Scientist: The target is acyl carrier protein from Cytophagales: MIVTNKAIEKEVIRIISRTKEIKPTRLQAEARLSQDFGFDTLDLVDIILELEKNFGITIPDEVPINTVGDFIDYVASNTMRAAC

The starting antibody Fv is: VH: QVQLVESGGGVVQPGRSLRLSCAASGFTSSLDVMHWVRQAPGKGLEWVAVIWPKYGATSYIESVKGRFTISRDNSKNTLYLQMNSLRVEDTAVYYCALVILGVEKQTSNWGQGTLVTVSS VL: DVVMTQSPLSLAVTLGQPASISCRSTQSLVDKFGISYVNWFQQRPGQSPRRLIYKVSILDSGVPDRFSGSESGTDFTLKISRVEAEDVGLYYCMQASELQHTFGQGTKVEIK

Backbone model:
């Protein structure tokens, strides 16, 4: 079970919004990156690099990221589960 | 080098309070998570609490909720554990632990521990 | 609550021989990205714990490559390919998949 922190969710949305110049209100968790925003591989790399930098995490290529919610869930898991 | 030094342990009667401190040095990251983990004499490890200062969140093991408060003074880079209404079963060595997040690899550092003894 | 059960609780190993410690969880710890948040710790006699491995198989900095971690279902394994004298001590698994983290009960490793 993934525990989502509201502050993490807001920061992920803020980063995507800033990086691709999309209004935060369009970045619903269920929004599809390719189908709803037309993002290609380069767009995803841009977002991934900013998220990696801002959260201190690695998002490997093989991780299936298809929605805004997938970014939120991945970041939350890889930060909030950084245990002793 | 990252260094963590716990202090504030001692012998106290049940129902009393103690405040533990953990002074952290040797790092400048804001991507850090800090924990308290305890070990009763001759027993295993038990996770106690965590603070995520950047994300504004804390979590506790159920047995200490309402009695213990984890906090951090970012200006002094110091972690605290306020322990109220202490019980005999809280007797343990208390360790602070620091996880620093990073793109390539995260790191984990532990202090040397401070002993808390709760006895009549 | 997730319970982590270690096996064996005590292990006597000849120097230079392999050692294996198991840890079983009461529930699946794999998230939707295929990641399990299981860490392994070593506590040498009279010392603080140190983390050896995080996320099942990633070695912490300065940990020798004779240590390795793996998973199969709800079973998690720490292996030491060739036990050395400095490997004596207590070993713990821990799950961090839930917000309230839980340790296994520990495994004592000795040289026989």
């Amino acid at each position: 079970m993934i525990v989502t922190n509201k502050a993490i969710e807001k920061e992920v949305i803020r980063i995507i919004s800033r990086t691709k110049e999309i209004k935060p209100t369009r970045l619903q968790a269920e929004a599809r990156l390719s189908q709803d925003f037309g993002f290609d591989t380069l767009d995803l790399v841009d977002i991934i690099l900013e998220l990696e930098k801002n959260f201190g995490i690695t998002i490997p290529d093989e991780v299936p990221i298809n929605t805004v919610g997938d970014f939120i869930d991945y970041v939350a898991s890889n930060t909030m589960r950084a245990a002793c | 080098q990252v260094q963590l030094v716990e202090s504030g342990g001692g012998v106290v009667q049940p129902g009393r309070s103690l405040r533990l401190s953990c002074a952290a040095s040797g790092f400048t990251s804001s991507l850090d998570v800090m924990h308290w983990v305890r070990q009763a004499p001759g027993k295993g490890l038990e996770w106690v609490a965590v603070i995520w200062p950047k994300y504004g969140a804390t979590s506790y093991i159920e047995s200490v909720k309402g009695r213990f408060t984890i906090s951090r003074d970012n200006s002094k880079n110091t972690l605290y554990l306020q322990m109220n209404s202490l019980r005999v079963e809280d007797t343990a060595v208390y360790y602070c632990a620091l996880v620093i997040l990073g793109v390539e690899k995260q790191t984990s550092n532990w202090g040397q521990g401070t002993l808390v003894t709760v006895s009549s | 609550d997730v319970v982590m059960t270690q096996s064996p609780l005590s292990l006597a190993v000849t120097l230079g021989q392999p050692a294996s410690i198991s840890c079983r969880s009461t529930q699946s710890l794999v998230d939707k990205f295929g990641i399990s948040y299981v860490n392994w710790f070593q506590q040498r006699p009279g010392q603080s714990p140190r983390r050896l491995i995080y996320k099942v198989s990633i070695l912490d900095s300065g940990v020798p490559d004779r240590f390795s971690g793996s998973e199969s279902g709800t079973d998690f394994t720490l292996k030491i390919s060739r036990v050395e004298a400095e490997d004596v001590g207590l070993y713990y698994c821990m799950q961090a998949s839930e917000l309230q983290h839980t340790f296994g009960q520990g495994t004592k490793v000795e040289i026989k």

All structures and binding outcomes here are computed predictions, not measurements.

The first step is H:E104L/L:Y37Q, numbering each chain sequentially, with H: for heavy, L: for light and target residues unprefixed. H:E104 grazes T58, while L:Y37 lies against S77 and R81 and hydrogen-bonds to N78. Would this be a step backward?

Colleague: More like standing still, by prediction, so the starting design remains our reference, the best so far. H:L104 still grazes T58, and L:Q37 hydrogen-bonds to the S77 backbone, perhaps offsetting the lost ring.

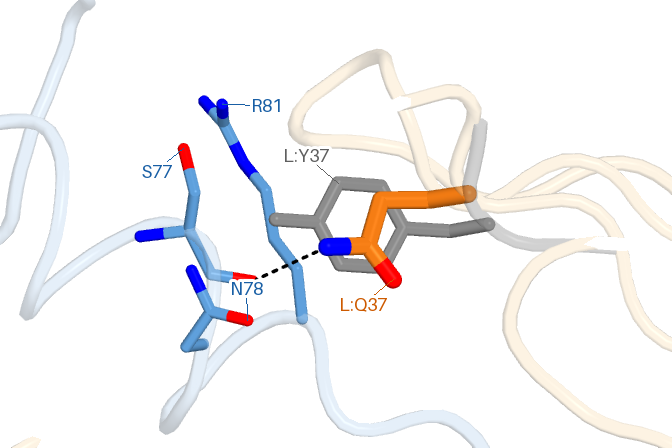
L:Y37Q near S77, N78 and R81, with the old side chain gray, the new one orange and target residues blue. Each close-up shows one of several predicted models, with close polar atoms joined by dashes; the description keeps to bonds found in a majority of the models.

Scientist: H:L101 in CDR-H3 rests on G56 and T79, and L:K32 in CDR-L1 forms salt bridges with D70 and D73. Does H:L101I/L:K32Q gain affinity?

Colleague: No, predicted affinity falls sharply. The complex has no reliable modelled arrangement, so contacts cannot explain it, though losing the positive charge may contribute.

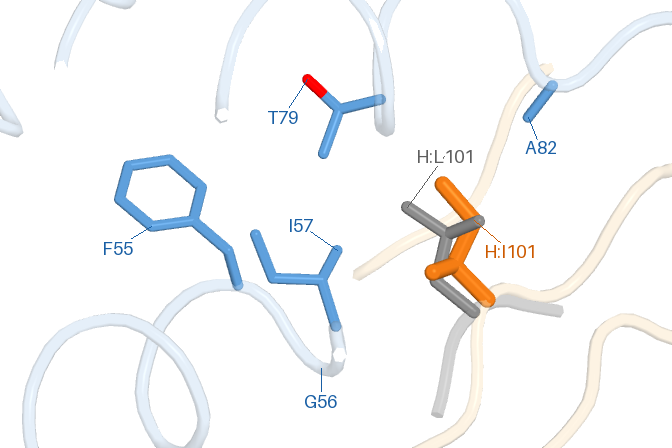
H:L101I near G56, T79 and A82.

Scientist: L:I35 in CDR-L1 leans on Y74. Would L:I35Q hold the target more firmly?

Colleague: Yes, the predicted hold is firmer, and this becomes the reference. Glutamine keeps the Y74 contact. A polar amide may suit this spot near N78, but no new contact explains the gain.

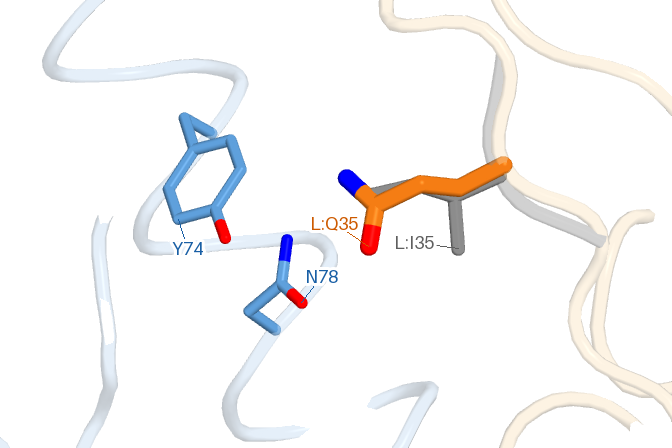
L:I35Q near Y74 and N78.

Scientist: L:D31, in the same loop, only brushes S77. Does L:D31Y favour or disfavour binding?

Colleague: It strongly disfavours predicted binding, although tyrosine settles against S77 and R81. Those added contacts don't explain the loss; perhaps a small acid is better suited beside R81.

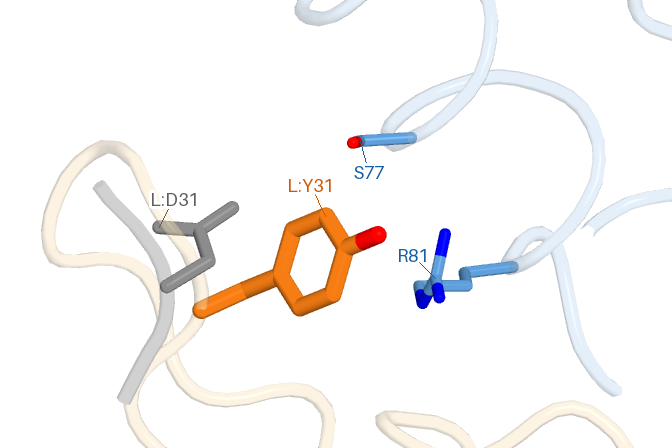
L:D31Y near S77 and R81.

Scientist: What is the net effect of L:K32H, replacing the lysine that pairs with D70 and D73?

Colleague: A large computed loss. Histidine touches D73, but both salt bridges disappear. Being shorter and mostly uncharged, it probably cannot complement this acidic patch.

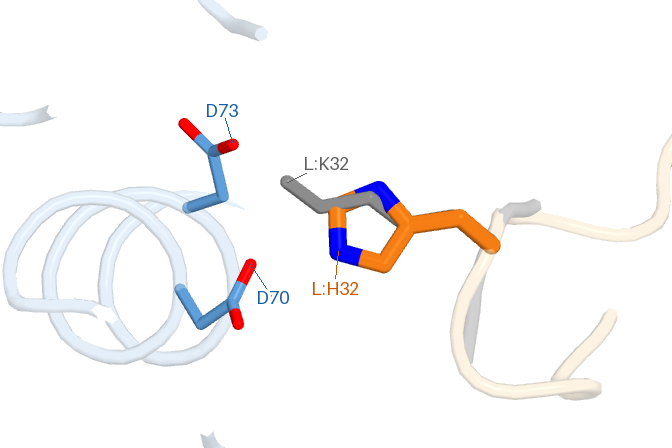
L:K32H near D70 and D73.

Scientist: L:K55 in CDR-L2 hydrogen-bonds to N78 and touches A82. Would you keep L:K55Y or drop it?

Colleague: Drop it; predicted binding suffers. Tyrosine only skims N78 and R81, suggesting that the rigid ring cannot place a donor where flexible lysine does.

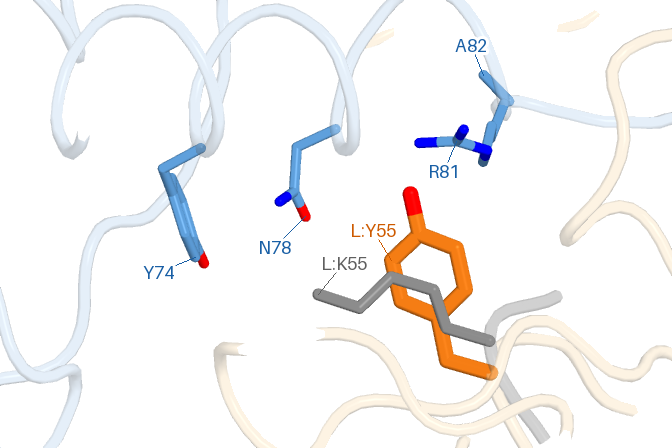
L:K55Y near N78, R81 and A82.

Scientist: In CDR-L1, L:F33 nestles among V63, P64, I65, D70, D73 and Y74, while L:Y37 meets S77, N78, R81 and A82. Would L:F33P/L:Y37F set the binder back?

Colleague: Yes, modelled binding worsens greatly. Proline reaches only P60, V63 and Y74, and L:F37 keeps R81 and A82. The binder shifts, losing the salt bridge to D70. Removing the L:F33 ring is a plausible cause, though it isn't isolated.

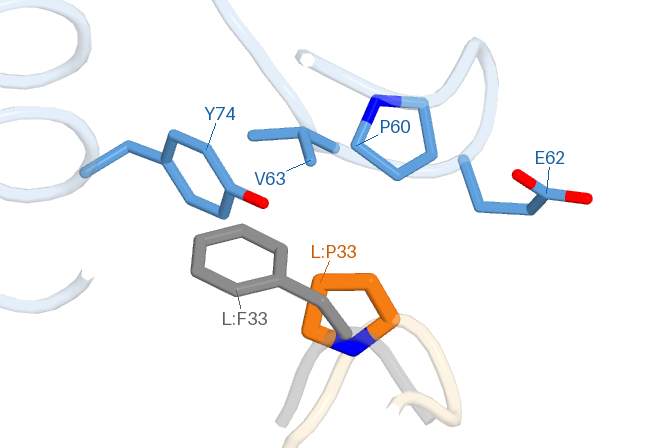
L:F33P near P60, V63 and Y74, with the old binder overlaid on the new pose.

Scientist: H:L31 in CDR-H1 touches F55. H:V103 in CDR-H3 touches G56, and its backbone hydrogen-bonds to T58. Does H:L31N/H:V103P raise affinity?

Colleague: Yes, predicted affinity improves, and both enter the reference. Asparagine keeps F55 and adds a hydrogen bond to the N54 backbone. Proline retains the T58 bond and may stiffen the loop. Either could be responsible.

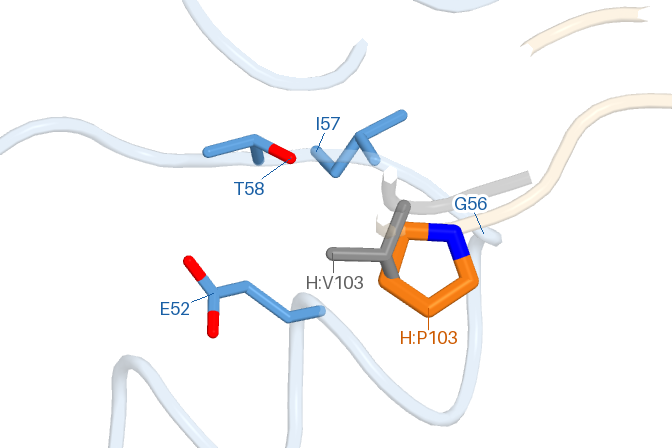
H:V103P near E52, G56 and T58.

Scientist: H:A57 in CDR-H2 hardly reaches N5 and M80. Would H:A57E give a firmer grip?

Colleague: No, the expected grip is about the same, so the reference stands. Glutamate contacts both and hydrogen-bonds to N5, but the cost of shedding water may cancel the benefit.

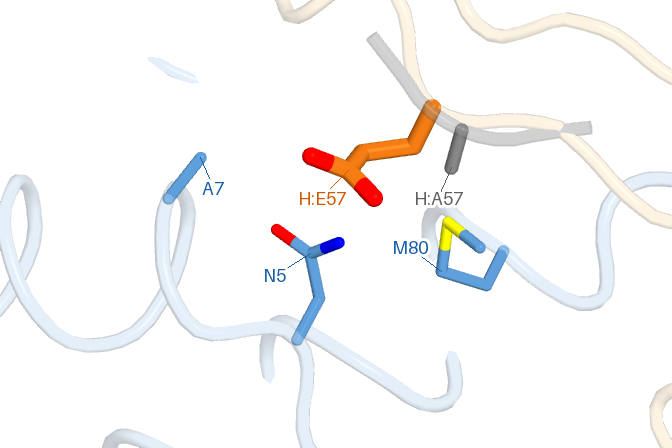
H:A57E near N5, A7 and M80.

Scientist: L:F33S/L:A96V replaces the ring lying against V63, P64 and Y74, plus a CDR-L3 alanine grazing R81 and A83. Does that favour binding?

Colleague: It heavily disfavours binding in the prediction. Valine meets R81 and A83 more fully, but serine makes only glancing contacts, and H:G102 loses its backbone bond to G56. The missing ring probably outweighs the added packing.

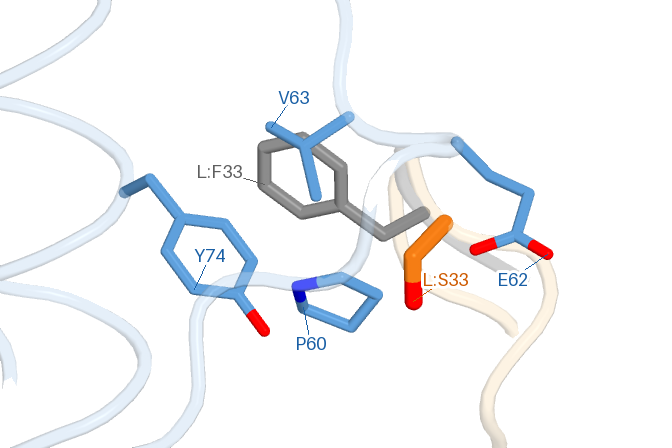
L:F33S near P60, E62, V63 and Y74, with the old binder overlaid on the new pose.

Scientist: L:E98 in CDR-L3 has no lasting target contact. What does L:E98Q do on balance?

Colleague: It gives a net loss in predicted binding. Glutamine brushes M1, while H:N31 loses N54 and F55. The effect may be indirect; local contacts don't explain it.

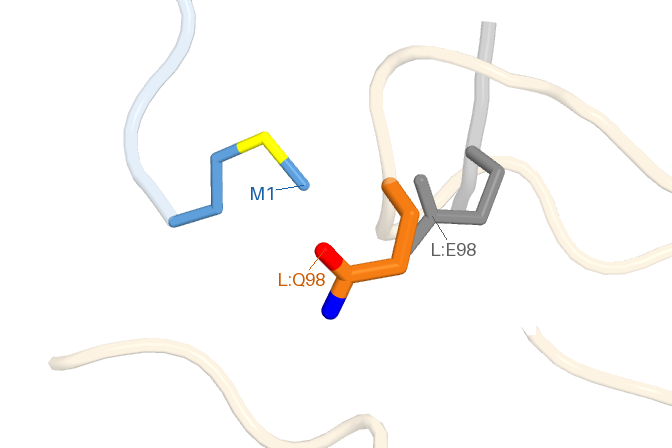
L:E98Q near M1.

Scientist: In CDR-H3, the H:P103 backbone bonds to T58, and H:S108 hydrogen-bonds to the C84 backbone. Is H:P103T/H:S108N worth keeping?

Colleague: Drop it; computed binding suffers badly. Threonine keeps the T58 bond and touches E52, but asparagine scarcely reaches C84. That lost hydrogen bond, a looser loop, or both may be responsible.

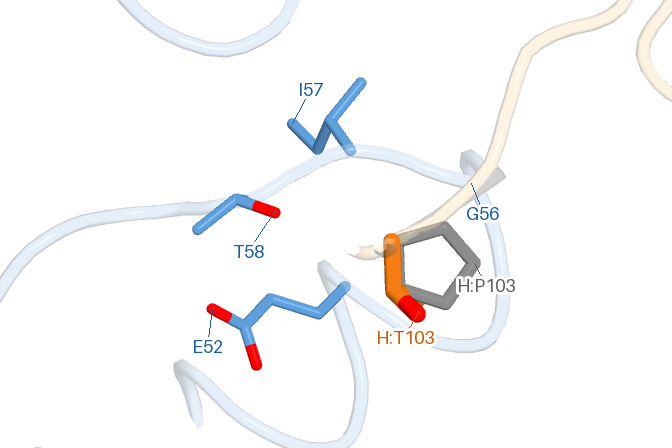
H:P103T near E52, G56 and T58.

Scientist: L:L99 in CDR-L3 sits against V3 and M80. Would L:L99R be a setback?

Colleague: Yes, a large one for predicted binding. Arginine loses both contacts and merely grazes M1. Its charge is probably ill suited to that nonpolar patch.

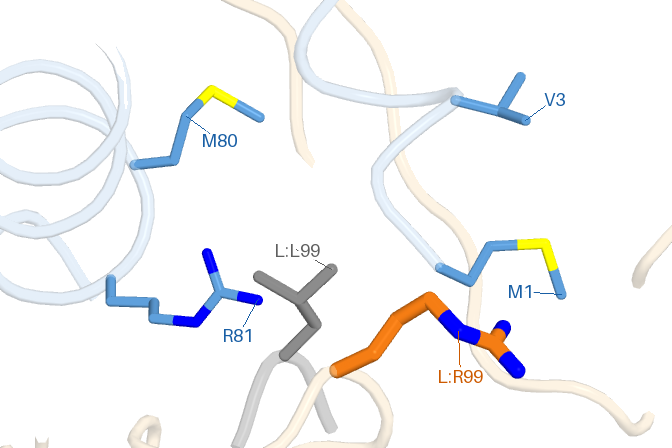
L:L99R near M1, V3 and M80.

Scientist: L:F33 contacts V63 through I65, D70, D73 and Y74. L:Y37 hydrogen-bonds to S77 and N78 and touches R81. Does L:F33Y/L:Y37T improve affinity?

Colleague: No, modelled affinity drops steeply. L:Y33 retains only V63 and Y74, and threonine hardly reaches R81. The added hydroxyl may fit poorly, and threonine may be too short; the effects aren't separated.

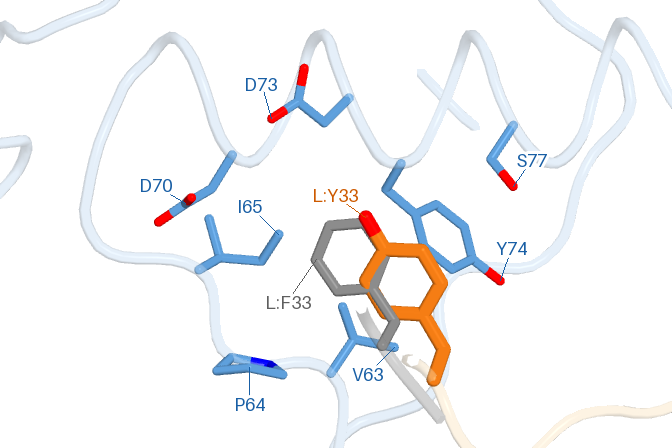
L:F33Y near V63, P64, D70, D73 and Y74.

Scientist: H:G102 in CDR-H3 bonds backbone to backbone with G56, and L:Y37 engages S77, N78 and R81. Would H:G102S/L:Y37F hold on more tightly?

Colleague: Yes, it is predicted to, and it becomes the reference. Serine preserves the G56 bond and may restrain the loop. Phenylalanine covers S77, N78 and R81, while L:Q35 now hydrogen-bonds to N78, possibly making the tyrosine hydroxyl dispensable. Neither substitution can take sole credit.

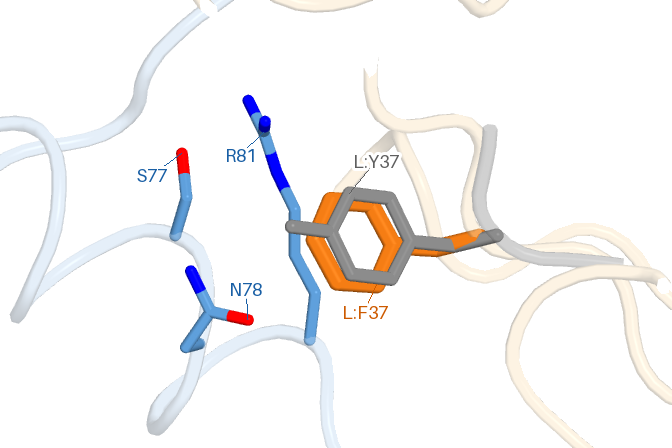
L:Y37F near S77, N78 and R81.

Scientist: Which design is best overall?

Colleague: The one carrying H:L31N/H:G102S/H:V103P/L:I35Q/L:Y37F, with a confidently modelled interface and far better predicted binding than the start: VH: QVQLVESGGGVVQPGRSLRLSCAASGFTSSNDVMHWVRQAPGKGLEWVAVIWPKYGATSYIESVKGRFTISRDNSKNTLYLQMNSLRVEDTAVYYCALVILSPEKQTSNWGQGTLVTVSS VL: DVVMTQSPLSLAVTLGQPASISCRSTQSLVDKFGQSFVNWFQQRPGQSPRRLIYKVSILDSGVPDRFSGSESGTDFTLKISRVEAEDVGLYYCMQASELQHTFGQGTKVEIK

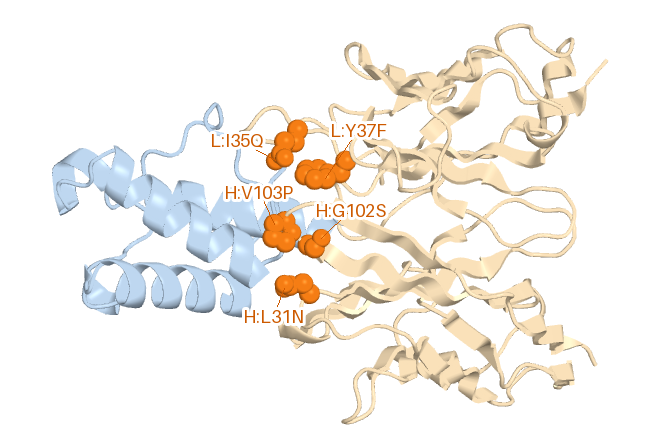
The final complex, with the target pale blue, the binder pale orange and side chains that differ from the start as orange spheres.

Scientist: What does this target want from a binder?

Colleague: The predictions favour lysine at L:32 for D70 and D73, a flexible donor at L:55 for N78, and a nonpolar side chain at L:99 for V3 and M80. They prefer glutamine to isoleucine at L:35, and keeping the acids at L:31 and L:98.

With less certainty, because the substitutions come paired, they favour phenylalanines at L:33 and L:37, asparagine at H:31 for N54, serine at H:108 for C84, and serine and proline at H:102 and H:103, preserving backbone bonds to G56 and T58.

They argue against removing the salt bridges, shrinking L:33, placing charge at L:99, or putting bulky rings at L:31 or L:55. Extra contacts alone do not ensure better predicted binding.